# Designing a minibinder for EngB

The target is the bacterial probable GTP-binding protein EngB.

Target sequence: MNPIGLKRKPLPEIIFLGRSNVGKSSLINCLLNHKKLARTSSTPGKTRLFFFYEIEEKLLFVDPPGFGYAKVSREERARWLQEMERYLREAEMLLGVILIMDVRHAPTSIDYDMAEWLAGQQIRTAYALNKIDKLSRSKLNQSLNRFEAMIDFPNSGIAVPFSAQNKTGRSELWSVIDQWRELI

Starting binder: MTDKEKNKKSIEELKENYEGDEDELVLELKDKETGVKIIIYNWFEDETKEEVKEILKKFLKEL

Predicted structure:
Amino acid sequence: MNPIGLKRKPLPEIIFLGRSNVGKSSLINCLLNHKKLARTSSTPGKTRLFFFYEIEEKLLFVDPPGFGYAKVSREERARWLQEMERYLREAEMLLGVILIMDVRHAPTSIDYDMAEWLAGQQIRTAYALNKIDKLSRSKLNQSLNRFEAMIDFPNSGIAVPFSAQNKTGRSELWSVIDQWRELI
Amino acid sequence: MTDKEKNKKSIEELKENYEGDEDELVLELKDKETGVKIIIYNWFEDETKEEVKEILKKFLKEL
């Protein structure tokens, strides 16, 4: 059960986080094996809607407002974290977070802050290193090295190279989700 | 029939609440092809009724 405003049977939850343009909607669609169910959040930085995708009445994908926690005021970011913290307190069956990164760019300070915040909340976290199809093998190896420090954070140790375009990483990410489901 | 047209025909609206004063639930849809339910929720409660309608119009247009 989502704890506020939704009168539903509680389901195991996976939260998907990422900055704007990391490909969160395409990754969710890839996992759901559907081309168009998950939508890019509407106008960046202004949408406060949560999208939930209930799968077979057994699993819930949670797509919180993705105002791209980069390039927002300190006040807006604090409000986002406060509301996410409220959601997390009231989520009874949270399995973990999939934090989505775009491998074409190095992690930013905002990405590190998010990873550190998740670790401070003791939330199980896996990294989806998205858009690997956009890089040569050599450049991909260089990019993966840049993410190494982030992967070593407490509460994380799982990174899945991913491409929604060719479905690389789909089975691996589902395996992570299924392992998390077995822990509850 | 295009993929977009097939998607639209497979979507069933289960509940709509963006005209009322009810809490935070806005819209509930079901995709009959995959069985996935799509549930939209105004958790932050920052959006005006008009802003929610515009967001939903864009979302539904892209389905």
């Amino acid at each position: 059960m989502n704890p506020i405003g939704l009168k539903r049977k509680p389901l195991p939850e996976i939260i998907f986080l990422g900055r704007s343009n990391v490909g969160k909607s395409s990754l969710i669609n890839c996992l759901l094996n559907h081309k168009k169910l998950a939508r890019t959040s509407s106008t960046p930085g202004k949408t406060r809607l949560f999208f939930f995708y209930e799968i077979e009445e057994k699993l819930l994908f949670v797509d919180p407002p993705g105002f791209g926690y980069a390039k927002v005021s300190r006040e807006e970011r604090a409000r986002w974290l406060q509301e996410m913290e409220r959601y997390l307190r009231e989520a009874e069956m949270l399995l973990g977070v999939i934090l989505i990164m775009d491998v074409r760019h190095a992690p930013t300070s905002i990405d590190y802050d998010m990873a550190e915040w998740l670790a401070g909340q003791q939330i199980r976290t896996a990294y989806a290193l998205n858009k690997i199809d956009k890089l040569s093998r050599s450049k991909l190896n260089q990019s993966l090295n840049r993410f190494e420090a982030m992967i070593d954070f407490p509460n994380s140790g799982i990174a899945v190279p991913f491409s929604a375009q060719n479905k690389t990483g789909r089975s691996e990410l589902w395996s992570v989700i299924d392992q998390w489901r077995e822990l509850i | 029939m295009t993929d977009k047209e097939k998607n639209k025909k497979s979507i069933e609206e289960l509940k709509e609440n963006y005209e009322g004063d009810e809490d935070e639930l806005v819209l509930e849809l079901k995709d009959k092809e995959t069985g996935v339910k799509i549930i939209i929720y105004n958790w932050f409660e920052d959006e005006t009724k008009e802003e929610v309608k515009e967001i939903l119009k864009k979302f539904l247009k892209e389905l």

All structures and binding outcomes here are computed predictions, not measurements.

## Round 1

Problem: If we mutate the binder's K to L at position 37, F to Y at 44 and E to R at 47, do we lose affinity?

Solution: Yes, predicted affinity falls, so the starting binder remains the working design. The mutant cannot be placed reliably. Plausible costs are losing K37's salt bridge to target E54 and putting a positive charge beside target R48.

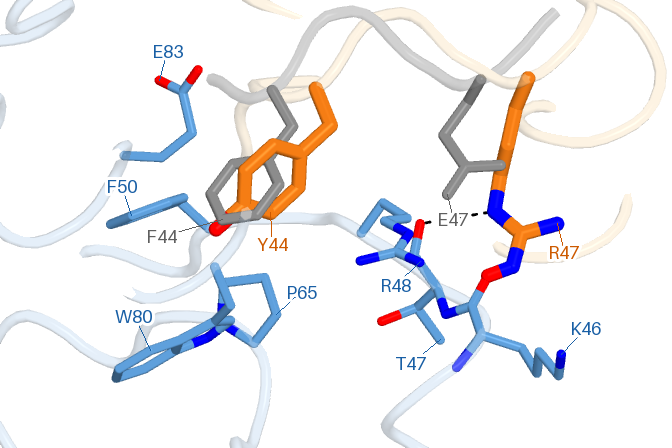
F to Y at 44 and E to R at 47 near target R48 and F50, with old side chains gray, new ones orange and target residues blue. These views use one predicted model apiece and draw its polar contacts as dashes; the text counts only contacts that most of the models share.

## Round 2

Problem: Would N to G at position 7 and E to L at 47 tighten or loosen the grip?

Solution: Likely neither, by prediction, and neither is kept. Glycine gives up contact with target K36. Leucine trades a hydrogen bond to target R48's backbone for packing against L49, so gains and losses may cancel.

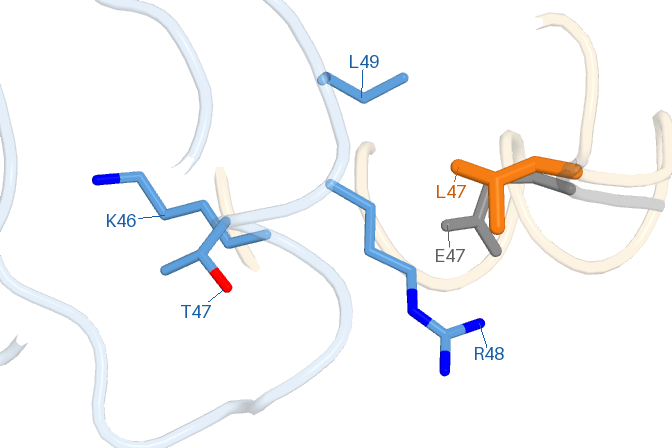
E to L at 47, beside target R48 and L49.

## Round 3

Problem: Are W to Y at position 43 and F to Y at 59 a help, a hindrance or neither?

Solution: A predicted help, and both join the working design. Y43 retains the packing against target F50, R86 and Y87, while reaching P3 and hydrogen bonding to E90. Y59 adds a hydrogen bond to target L37's backbone. Both sites seem suited to a ring with a polar tip.

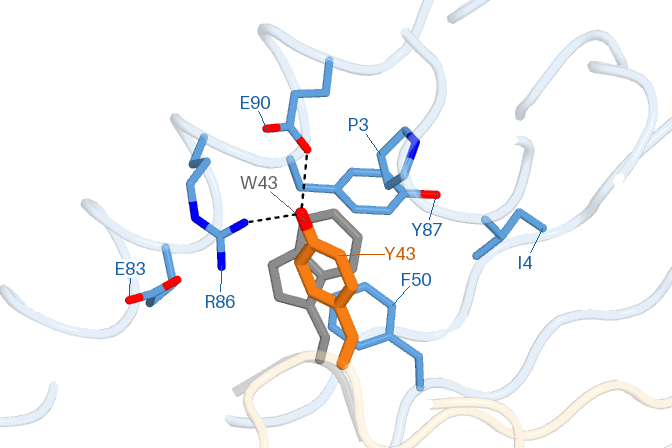
W to Y at 43, among target F50, R86, Y87 and E90.

## Round 4

Problem: Do we lose affinity with I to Q at position 39, Y to A at 41 and E to D at 47?

Solution: Yes, modelled affinity plunges, and we discard the set. Binder I39 and Y41 pair backbones with target F52 and F50, while E47 meets target R48. With no dependable mutant structure, the cause stays open.

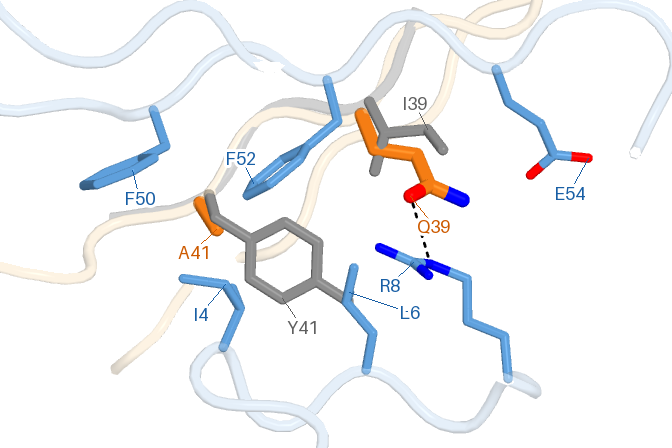
I to Q at 39 and Y to A at 41, near target F50 and F52.

## Round 5

Problem: Would I to L at position 40 and Y to M at 59 tighten or loosen the grip?

Solution: Loosen it greatly, in the prediction, so both are dropped. L40 still meets target L49 and F51. M59 keeps target F51 but loses R39 and the hydrogen bond to L37, making it the likelier culprit.

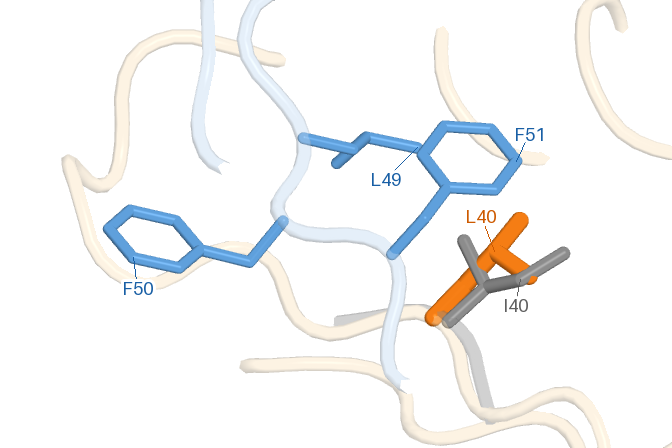
I to L at 40, beside target L49 and F51.

## Round 6

Problem: What is the verdict on D to A at position 31 and I to M at 38: help, hindrance or neither?

Solution: A major predicted hindrance, and we keep neither. Binder D31 rests against target L37, and I38 against target Y53. Reshaping them may spoil that fit, but no trustworthy arrangement emerges to confirm it.

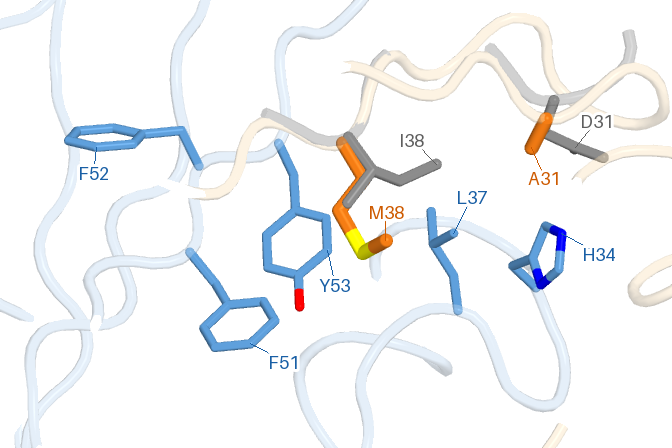
I to M at 38 and D to A at 31, near target L37 and Y53.

## Round 7

Problem: If we change E to R at position 22, V to I at 36 and I to F at 40, does affinity fall?

Solution: Yes, computed affinity falls, and the working design stands. I36 gains target L32, but F40 loses target L49 and R22 approaches the similarly charged target R86. Those costs may outweigh the added packing.

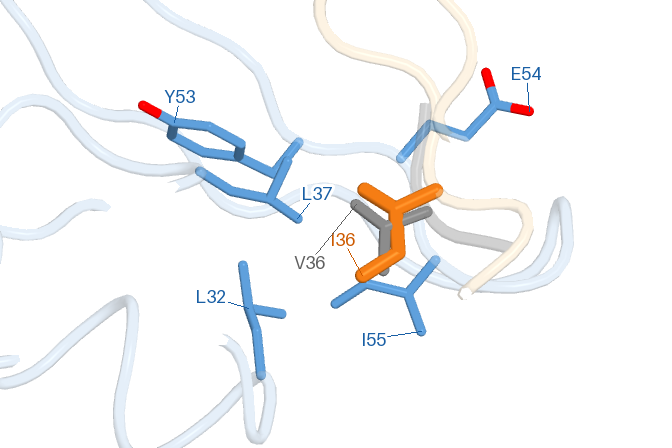
V to I at 36, near target L32, L37 and Y53.

## Round 8

Problem: Would Y to F at position 41, Y to R at 43 and E to R at 62 strengthen or weaken binding?

Solution: Weaken it sharply, the prediction says, so none stays. F41 preserves its predecessor's contacts, and R62 gains hydrogen bonds. Suspicion falls on R43, which forms a salt bridge with target E90 but abandons P3 and Y87 and sits near positive R86.

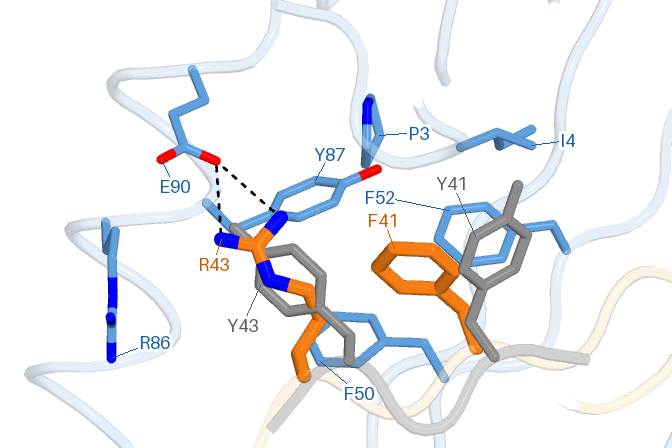
Y to R at 43 and Y to F at 41, near target F50, R86 and E90.

## Round 9

Problem: Do D to Y at position 3, N to Y at 7 and K to Y at 37 help, hinder or neither?

Solution: They severely hinder predicted binding and are rejected. Binder D3 and N7 only graze the target, whereas K37 forms a salt bridge with target E54. Losing it may matter, though the mutant's placement is too uncertain to tell.

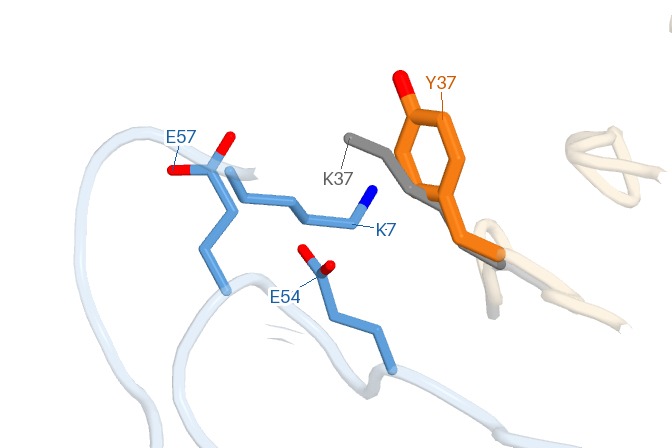
K to Y at 37, near target E54 and E57.

## Round 10

Problem: Do V to I at position 36, L to I at 56 and E to Q at 62 cost us affinity?

Solution: No, we gain predicted affinity and adopt all three. The larger I36 reaches target L32, while I56 just brushes target L49. Position 62, previously almost idle, now hydrogen bonds to target K36, A38 and T40. An amide suits their backbone groups, though no mutation earns the credit alone.

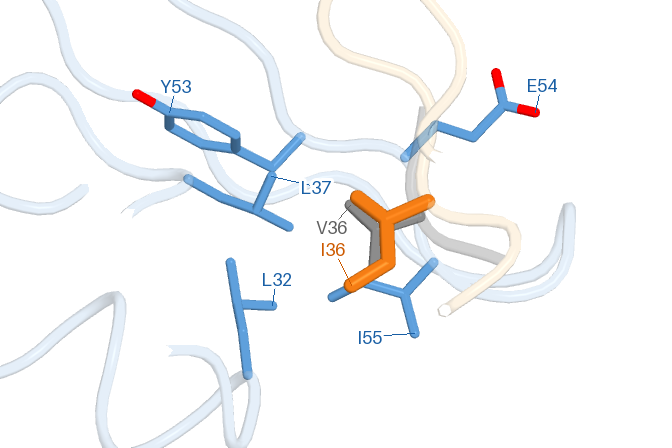
V to I at 36, beside target L32, L37 and Y53.

## Round 11

Problem: Would F to Y at position 44 and E to L at 51 tighten or loosen the hold?

Solution: Neither, going by the prediction, so we leave them out. Y44 keeps target R48 and adds E83, while L51 merely skims target K46. These additions apparently contribute little.

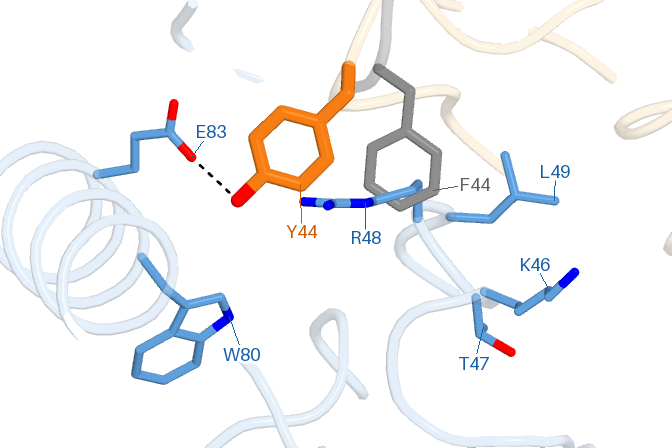
F to Y at 44, near target R48 and E83.

## Round 12

Problem: Help, hindrance or neither: E to M at position 33, K to Y at 58 and L to M at 63?

Solution: A large hindrance to computed binding, and none is retained. Y58 newly engages target K36 and R39, perhaps competing with its neighbors: Y59 loses target R39, and Q62 loses backbone bonds to target A38 and T40. M63 also lets go of target L37, and M33 finds no lasting partner.

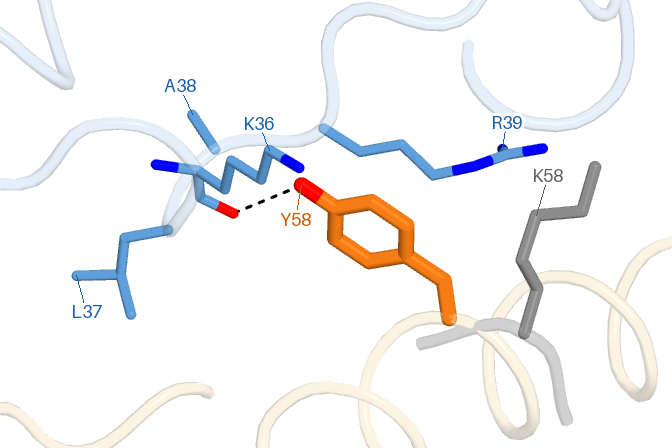
K to Y at 58 near target K36 and R39, with the old binder overlaid on the new pose.

## Round 13

Problem: If we mutate E to I at position 51 and L to A at 63, do we lose affinity?

Solution: Yes, expected affinity drops steeply, and both are discarded. Position 51 has no stable target contact either way. A63 loses target L37, and binder Q62 again sheds hydrogen bonds, suggesting that leucine anchors this end of the binder.

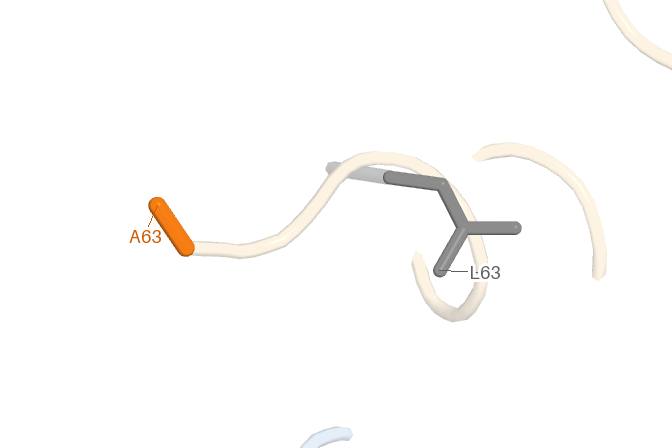
L to A at 63, with the old binder overlaid on the new pose and no target residue close enough to draw.

## Round 14

Problem: Would I to V at position 36, K to Y at 37 and Y to W at 41 tighten or loosen the grip?

Solution: Loosen it, as modelled, so the working design is unchanged. V36 loses target L32, Y37 loses the salt bridge to target E54, and W41 loses target I4. Backbone pairing survives, which points toward the side chains.

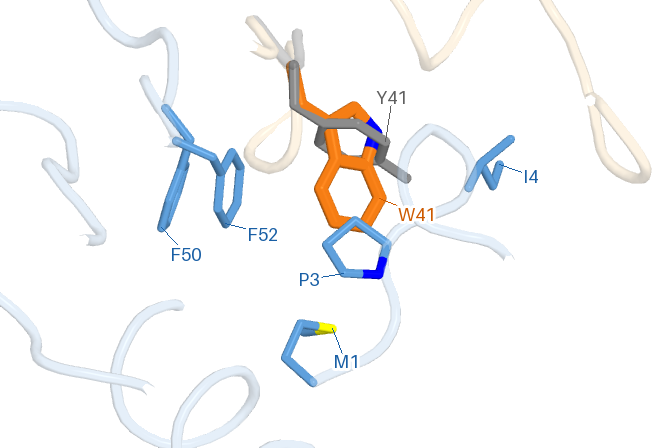
Y to W at 41, near target P3, I4 and F52.

## Round 15

Problem: Are I to K at position 39 and N to V at 42 a help, a hindrance or neither?

Solution: A predicted hindrance, and we pass on both. V42 adds target F51, but the binder shifts: K39 pairs with target E54 instead of F52 and forms a salt bridge with E57. Binder I36 loses target L32 and L37. The new charge may pull the strand out of register.

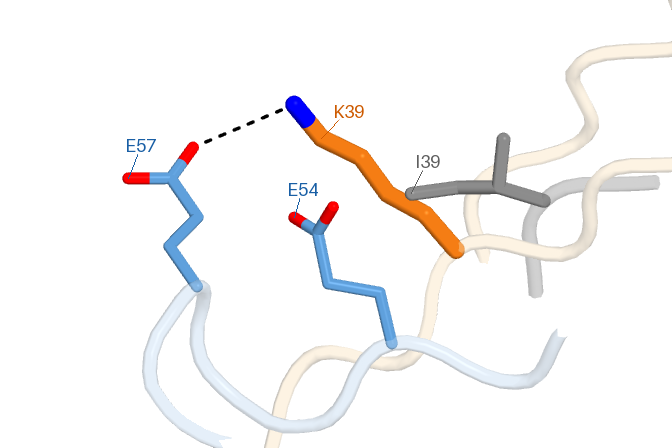
I to K at 39 near target E54 and E57, with the old binder overlaid on the new pose.

## Round 16

Problem: Does affinity suffer with V to S at position 26 and I to D at 40?

Solution: Yes, predicted affinity falls heavily, and neither is kept. Binder V26 hardly reaches the target, but I40 nestles against target L49 and F51. Burying a charge there is probably costly, although no reliable mutant complex shows it.

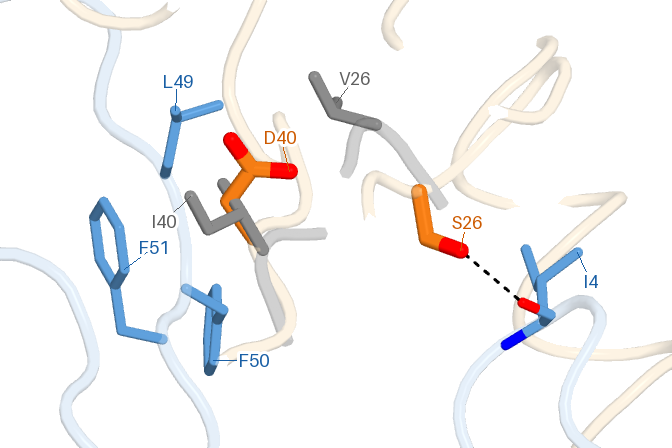
I to D at 40 and V to S at 26, near target L49 and F51.

## Round 17

Problem: Would D to G at position 23, Y to A at 41 and E to G at 45 tighten or loosen the grip?

Solution: Tighten it, by prediction, and all three stay. A41 gives up packing against target P3, I4 and F52 but keeps its backbone bond to F50. Positions 23 and 45 make little or no contact before or after. The contacts do not explain the gain.

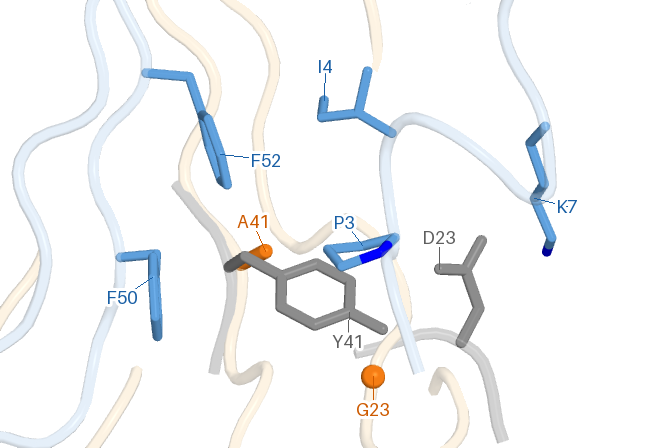
Y to A at 41 and D to G at 23, near target P3, F50 and F52.

## What EngB wants from a binder

The best design combines the mutations of rounds 3, 10 and 17, and its predicted binding is far better than the starting binder's.

Final sequence: MTDKEKNKKSIEELKENYEGDEGELVLELKDKETGIKIIIANYFGDETKEEVKEIIKKYLKQL

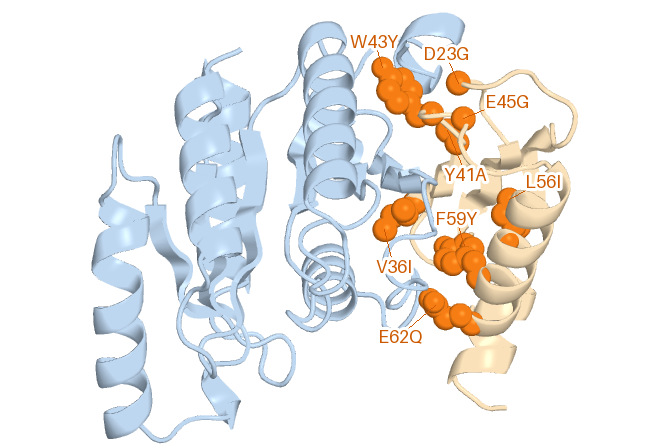
The final complex, with the target pale blue, the binder pale orange and side chains that differ from the start as orange spheres.

The predictions favor a binder strand whose positions 37, 39 and 41 pair backbones with target E54, F52 and F50. Along it, they favor hydrophobic I36 against target L32, L37 and Y53, I38 against target Y53, and I40 against target L49 and F51. Positive K37 complements target E54 and E57. Position 41 can be small, at least alongside glycines at 23 and 45.

Around that strand, the favored design uses tyrosines at 43 and 59 to combine packing with hydrogen bonds, and an aromatic ring at 44 against target R48. Glutamine at 62 bonds to the backbone of the target's K36 to T40 loop, and leucine at 63 covers target L37.

The predictions disfavor charges at binder positions 39 and 40, arginine near target R48 or R86, a bulky ring at binder 58, and replacing binder K37, Y59 or L63. Because every mutation arrives with others, each of these preferences remains an inference.